Reshaping a minibinder against a PadR-family regulator

The surface this binder covers combines an exposed helix, a neighbouring pair of strands and an arginine-rich loop, so it offers both greasy patches and charged groups. It belongs to a bacterial protein containing a PadR N-terminal transcription regulator domain. The binder is a helical miniprotein of 75 residues.

Target sequence: MEFITRLEEMLLIAIWKLKEEAYGVSINKQVSKLSDKNYTIGSLYFSLDQLYRKGLIDKSHGEPTPERGGRRKIYYSLTPEGEKALEAVRSLHAKLWGGVPDSINWSE

Starting binder sequence: SLIEELEEYLKERFKDFFEEFDPEDITDEIAEDFRNILYNSEEFPEEFREIIENEEEFKEAIKKAFEKFEEELEQ

Modelled complex:
Amino acid sequence: MEFITRLEEMLLIAIWKLKEEAYGVSINKQVSKLSDKNYTIGSLYFSLDQLYRKGLIDKSHGEPTPERGGRRKIYYSLTPEGEKALEAVRSLHAKLWGGVPDSINWSE
Amino acid sequence: SLIEELEEYLKERFKDFFEEFDPEDITDEIAEDFRNILYNSEEFPEEFREIIENEEEFKEAIKKAFEKFEEELEQ
């Protein structure tokens, strides 16, 4: 399993949750919701480009529309490798947190 | 010119960004993100390195690349 960053993990989750509506703006909104952090559109694009180059996501172009000035939405979806990467991260988290109580008491 | 060659390269390299996002302005943040993308690519465009590392020249090249993209969109 290749290691992925925390942002990459959140992007994969956002893409899975959004299904057919996973495009740049919707992904950014979903990630901001998940993380309580605002990412710039450039950093979002950087991470999506990294995921695409790693073969973890695919992209396709939607149809140009007048309300977007002829621009196309770029839709993202998980590849089988992306799904495996996400499952591996979930499994690692379970191992790392195994035996750790839901509320950590720092007094000791 | 070398700068014009970079503008064409950036237009094609970042076409999906320009297509997906409609930035009002090419900010220093966007330029830095683009620079990081190029540094992490398998084939860094070495012939443009000095321009890419110059903050103002690179940002201006991105602005010109975006303008070229918009011109093609209006055709």

All structures and binding changes here are computed by a predictive model, and none is measured. At the start, the binder's first helix lies across target Tyr45, Asp49, Lys59 and Ile74, its second helix meets the target from Thr40 to Phe46, and a loop and the fourth helix reach target Arg71. Each step alters the best design so far, and its replacements are dropped unless they improve on that design.

1. Asp22→Pro + Glu43→Leu gives far higher predicted affinity than the starting design. Both sites lie in binder loops. Pro22 gives up the aspartate's salt bridge to target Arg71 but still rests against that residue, while Leu43 reaches target Gln50, where the glutamate had no lasting partner. The binder shifts, and its Asp16 gains a hydrogen bond to target Tyr76 while losing one to His61. A stiffer loop and a new nonpolar contact could each contribute. Both replacements are carried forward.

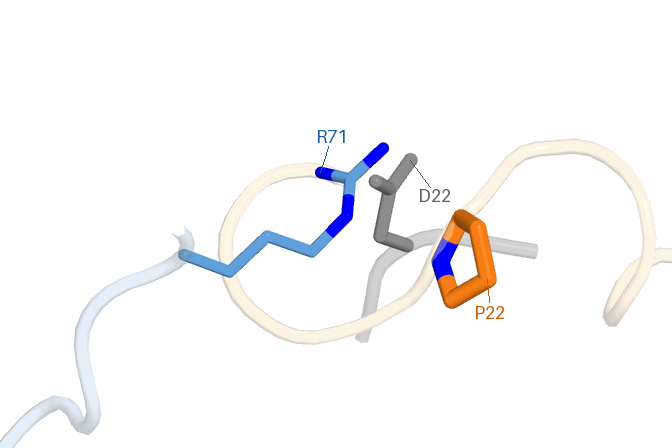
Asp22→Pro beside target Arg71, with the old side chain in gray, the new one in orange and target residues in blue. Here and below, any dashes link polar atoms that lie close in one sampled model; a bond that most other predictions lack is treated as absent in the text.

2. Swapped into the best design so far, Arg13→Tyr + Ser41→Leu sharply impairs predicted binding. Arg13, in the binder's first helix, forms a salt bridge with target Asp49 that neutral tyrosine cannot make. Binder Ser41 sits in a loop against target Phe46, where leucine may be too bulky. The model cannot place the variant reliably, so these explanations are inferred from the old contacts.

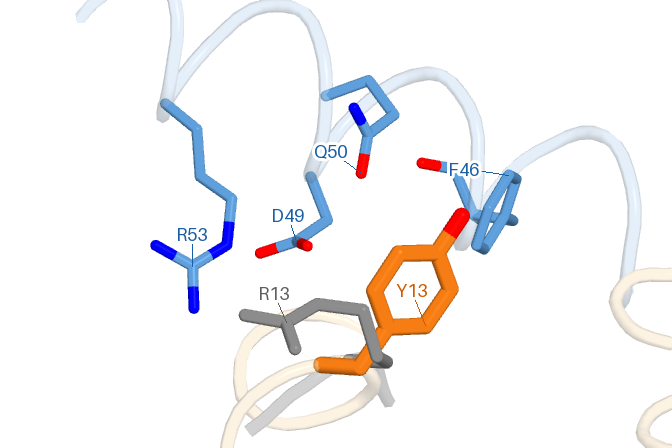
Arg13→Tyr near target Phe46, Asp49, Gln50 and Arg53.

3. When introduced into this binder, Phe18→Lys + Glu19→Met is predicted to weaken binding greatly. In the first helix, Phe18 hydrogen-bonds to target Arg71 through its backbone, and Glu19 lies against target His61 and Ile74. No dependable binding arrangement emerges. Adding a positive charge and removing a negative one plausibly suits this arginine-rich region poorly.

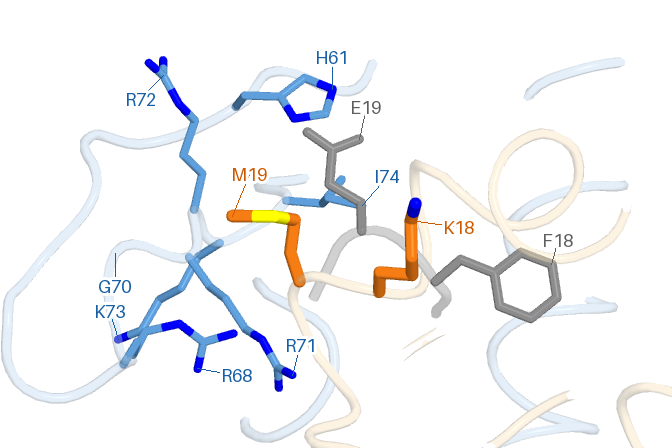
Phe18→Lys + Glu19→Met near target His61, Arg68, Arg71, Arg72 and Ile74.

4. Pro22→Gln + Leu43→Gln, in the binder's loops, strongly disfavors binding in the model. Flexible, polar side chains replace the proline against target Arg71 and the leucine against target Gln50, and the binder's placement becomes uncertain. This fits the first step, but the sites again change together, so their contributions remain entangled.

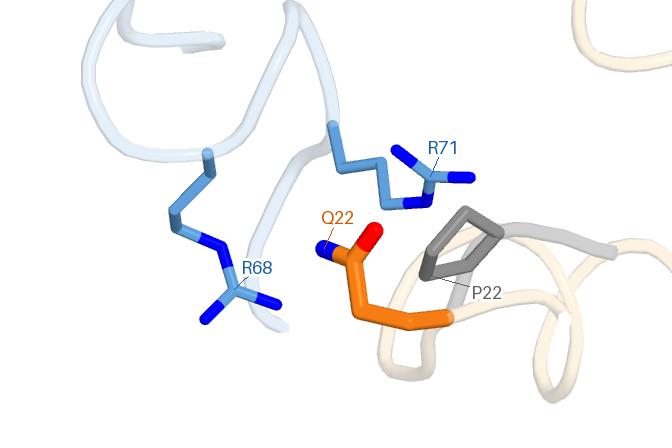
Pro22→Gln beside target Arg68 and Arg71.

5. For Glu20→Gly + Pro22→Asp, the computed verdict is highly unfavorable. Glu20, at the end of the binder's first helix, hydrogen-bonds to target Tyr45 and the Ile74 backbone and leans on Lys73. Glycine has no side chain to do this, and removing the nearby proline may loosen the segment further. The variant has no trustworthy pose to confirm either idea.

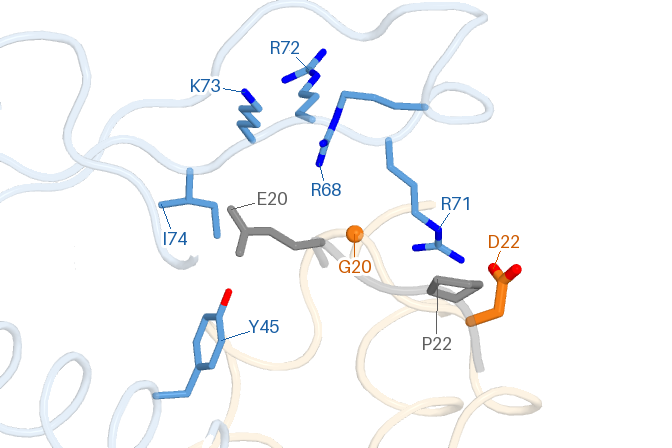
Glu20→Gly + Pro22→Asp near target Tyr45, Arg71, Lys73 and Ile74.

6. With Asp16→Arg + Ile37→Asp in place, predicted binding falls steeply. Binder Asp16 nestles against target Tyr45 and Ile74, pairing with Lys59 and hydrogen-bonding to Tyr76, so arginine would bring positive charge toward a lysine. Ile37, in the second helix, covers target Gly42, Ser43 and Phe46, an uncharged patch ill suited to aspartate. Either mismatch could explain why the model finds no convincing complex.

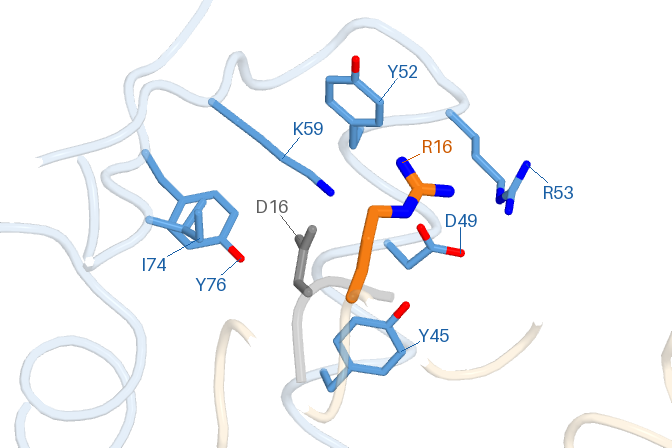
Asp16→Arg near target Tyr45, Lys59, Ile74 and Tyr76.

7. Phe21→Glu + Ser41→Val has much lower predicted affinity than the best design so far. Binder Phe21, just beyond the first helix, rests on target Tyr45, and glutamate is a poor substitute for its ring. Valine, like leucine earlier, enlarges the small binder residue beside target Phe46. With the docking unresolved, lost aromatic contact and crowding both remain possible causes.

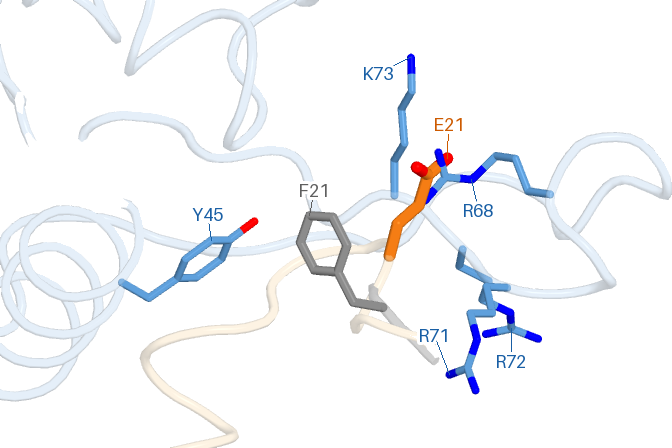
Phe21→Glu near target Tyr45, Arg68 and Arg71.

8. Swapped in together, Glu19→Phe + Phe21→His severely impairs modelled binding. Phenylalanine removes the binder's acid beside target His61 and Ile74, while histidine offers target Tyr45 a smaller, more polar ring. No reliable pose results. Both substitutes tried at binder position 21 are more polar than phenylalanine, which hints that a hydrophobic ring matters there.

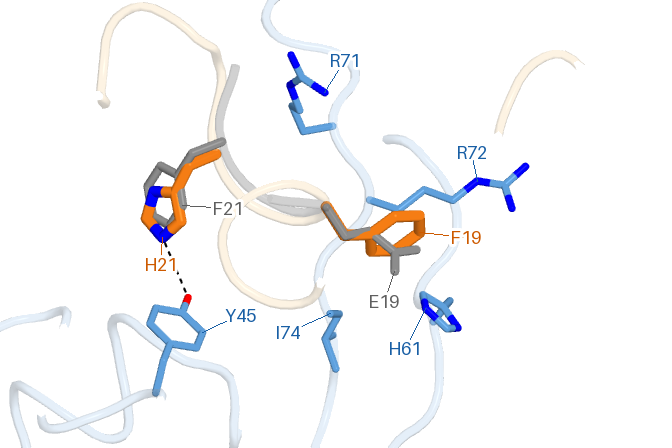
Glu19→Phe + Phe21→His near target Tyr45, His61, Arg71 and Ile74.

9. When introduced into the first helix, Tyr9→Ala + Arg13→Tyr is expected to reduce binding greatly. Binder Tyr9 only grazes target Phe46, whereas Arg13 supplies the salt bridge to target Asp49. The model again cannot settle on a complex. Tyrosine at position 13 has now fared badly with two different partners, casting suspicion on it without isolating it.

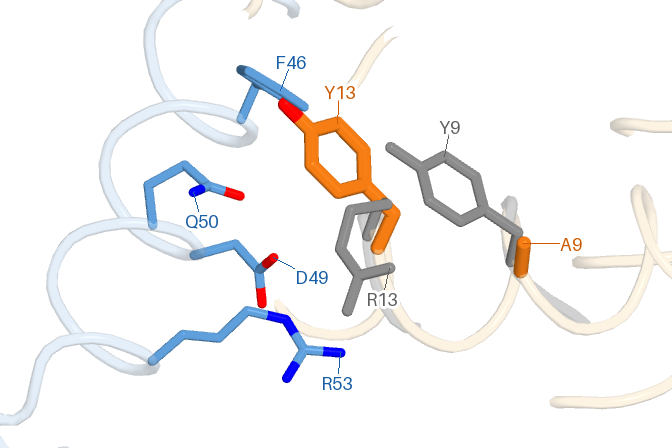
Tyr9→Ala + Arg13→Tyr near target Phe46, Asp49, Gln50 and Arg53.

10. Phe34→Thr + Ile37→Met, within the binder's second helix, heavily disfavors predicted binding. Both original residues lie over target Gly42, whose lack of a side chain lets a helix approach closely, and Ile37 extends to Ser43 and Phe46. Threonine is much smaller than phenylalanine, and methionine is more flexible than isoleucine. The variant's position is uncertain, but shape may matter here as well as hydrophobicity.

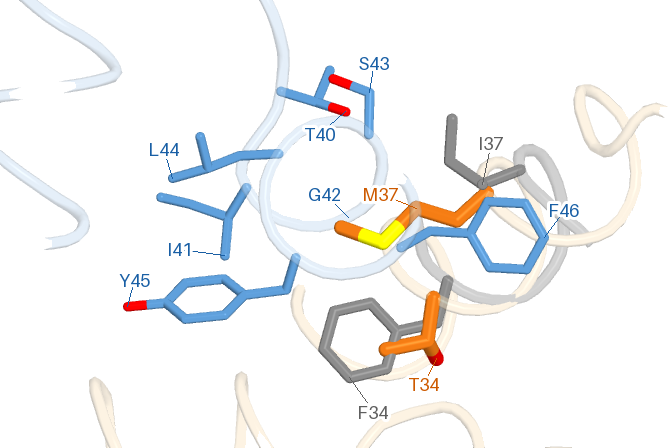
Phe34→Thr + Ile37→Met over target Ile41, Gly42, Ser43 and Phe46.

11. For Pro22→Glu + Phe66→Gln, the model's call is strongly unfavorable. Binder Glu22 forms a salt bridge with target Arg71, while Gln66, in the fourth helix, loses the phenylalanine's faint contact with that arginine. The binder moves, and its Asp16 loses the hydrogen bond to target Tyr76. Aspartate, glutamine and glutamate at position 22 all appear in poorer designs than proline does, suggesting that loop shape may count for more than a charge pair.

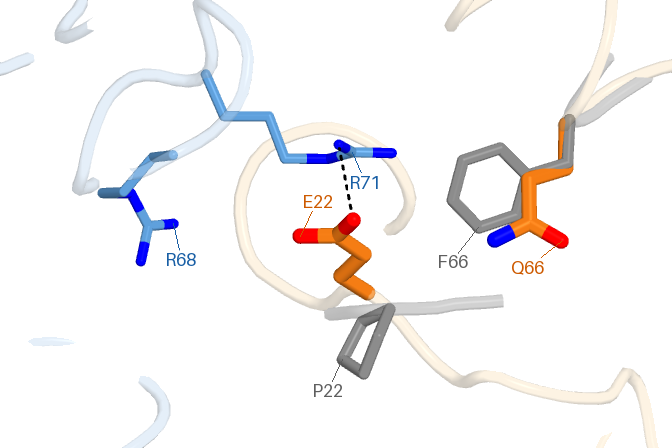
Pro22→Glu + Phe66→Gln near target Arg68 and Arg71.

12. With Asp16→Gly + Glu19→His in the first helix, computed binding drops a long way. Gly16 only brushes target Tyr45 and Ile74, and the aspartate's links to Lys59 and Tyr76 are gone. His19 meets the target's Arg68, Arg71 and Arg72 instead of His61 and Ile74. The pose shifts, and binder Glu20 loses its hydrogen bond to target Tyr45. The new loop contacts apparently fail to make up for those lost.

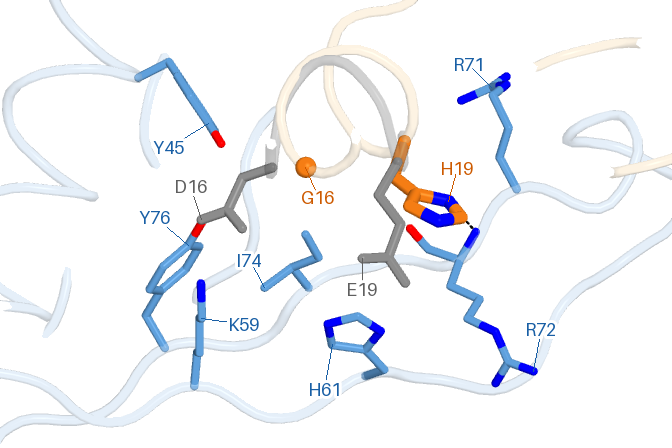
Asp16→Gly + Glu19→His near target Tyr45, Lys59, His61, Arg71, Ile74 and Tyr76.

13. Glu12→Asp + Glu57→Ile gives higher predicted affinity than the best design so far. In the first helix, Glu12 hardly reaches target Asp49 and Arg53, whereas the shorter Asp12 forms a salt bridge with Arg53. Binder Phe34 also gains contact with target Ile41, and binder Leu43 with target Phe46. The salt bridge is the most visible explanation. Position 57, in the fourth helix, has no persistent target contact before or after, though it could act indirectly. Both replacements are carried forward.

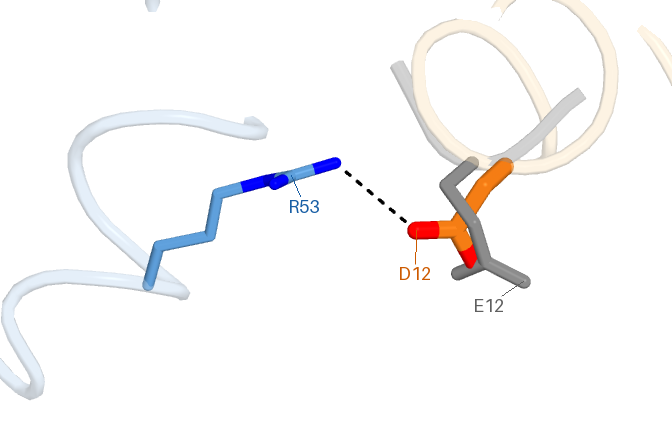
Glu12→Asp beside target Arg53.

14. Swapped into this updated design, Asp33→Leu + Glu70→Asn badly impairs predicted binding. Asp33, in the second helix, hydrogen-bonds to target Thr40 and the backbone of Ile41 and Gly42, a typical way to cap the start of a helix. Leucine merely touches Gly42. In the binder's fourth helix, Asn70 loses the glutamate's salt bridge to target Arg71. The pose changes and binder Asp12 parts from target Arg53, so the polar losses extend beyond the replaced sites.

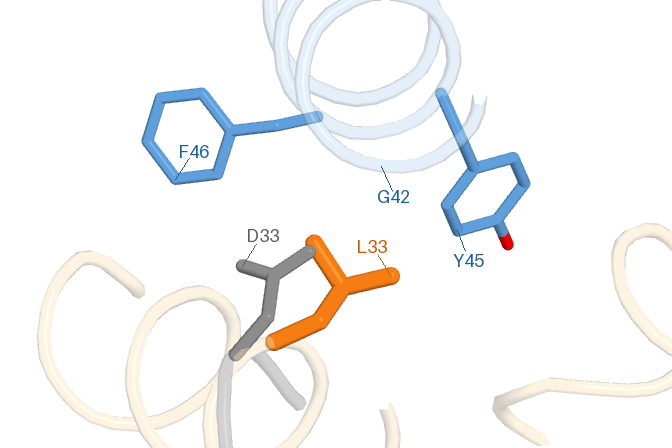
Asp33→Leu near target Gly42, Tyr45 and Phe46.

15. When introduced into the fourth helix, Phe66→Tyr + Glu70→Met greatly weakens modelled binding. Tyr66 skims target Arg71 much as phenylalanine does, but Met70 trades the salt bridge with Arg71 for a marginal contact with target Gly69. Binder Asp12 again loses target Arg53, although Glu19 gains hydrogen bonds to the target loop. Both variants at binder position 70 remove its charge, which suggests that the acid helps.

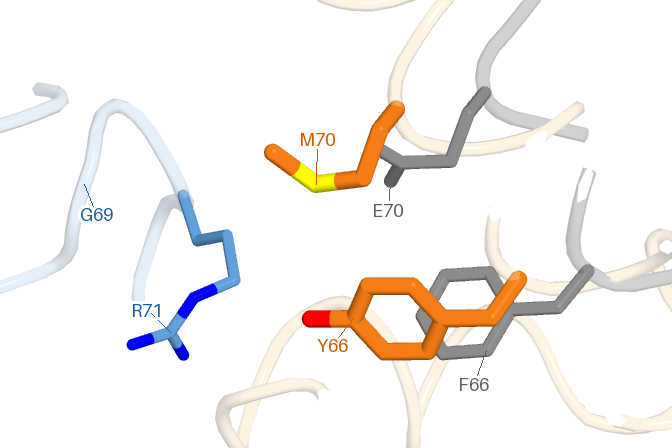
Phe66→Tyr + Glu70→Met near target Gly69 and Arg71.

16. Arg13→Leu + Leu43→His, within the binding surface, strongly disfavors predicted binding. Binder Leu13 keeps contact with target Phe46 but loses the arginine's salt bridge to Asp49 and hydrogen bond to Gln50. In the loop, His43 no longer holds against target Phe46 and Gln50, and binder Phe14 and Ser41 also leave Phe46. Relieving the like-charge pairing of binder Arg13 and target Arg53 apparently does not offset these losses.

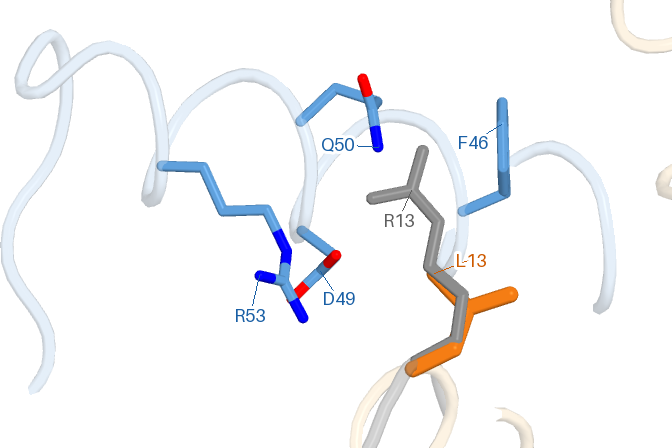
Arg13→Leu near target Phe46, Asp49, Gln50 and Arg53.

17. For Asp16→Glu + Leu38→Ile, the prediction is highly unfavorable, and no credible pose is found. Glutamate keeps the charge that suits target Lys59 but is longer, and may overshoot the site beside Tyr76. Isoleucine moves the branch point of a second-helix side chain that rests on target Phe46. The old contacts cannot show which conservative replacement is responsible.

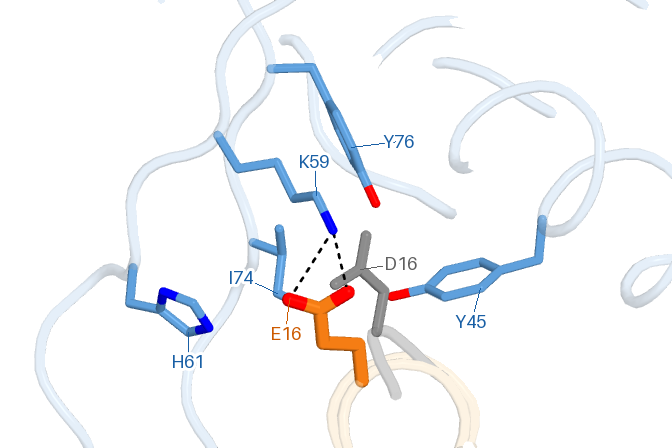
Asp16→Glu near target Tyr45, Lys59, His61, Ile74 and Tyr76.

The overall best design comes from step 13 and carries Glu12→Asp + Asp22→Pro + Glu43→Leu + Glu57→Ile. It is predicted to bind far better than the starting design, and the model is confident in its interface.

Final binder sequence: SLIEELEEYLKDRFKDFFEEFPPEDITDEIAEDFRNILYNSELFPEEFREIIENEEIFKEAIKKAFEKFEEELEQ

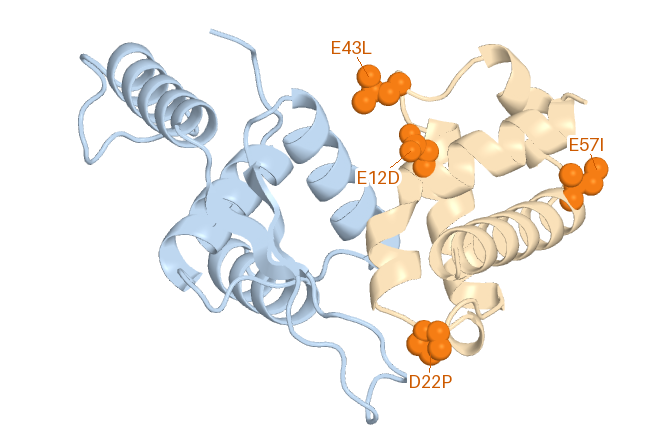
The final complex, with the target in pale blue, the binder in pale orange and side chains that differ from the start as orange spheres.

The predictions favor a hydrophobic centre bordered by well-placed charges, although every replacement was tested in a pair, so preferences at single positions are inferences. At the centre, binder Phe17 and Phe21 cover target Tyr45, while Ile30 and Phe34 meet target Ile41. Binder Phe14, Ile37, Leu38 and Leu43 gather around target Phe46, with the small Ser41 alongside.

At the border, the favored binder has Asp12 for target Arg53, Arg13 for Asp49 and Gln50, and the short Asp16 for Lys59 and Tyr76. Its Glu19 and Glu20 hydrogen-bond to target His61 and Tyr45, and its Asp33 caps the target helix at Thr40. Target Arg71 is best served by a rigid proline at binder position 22 and an acid at position 70.

The predictions argue against removing these charges, adding positive charge near the target's Lys59 or arginine-rich loop, making binder positions 21, 37 or 43 polar, and enlarging position 41. They also caution against assuming that a similar side chain will fit, or that an extra salt bridge is worth a change in pose.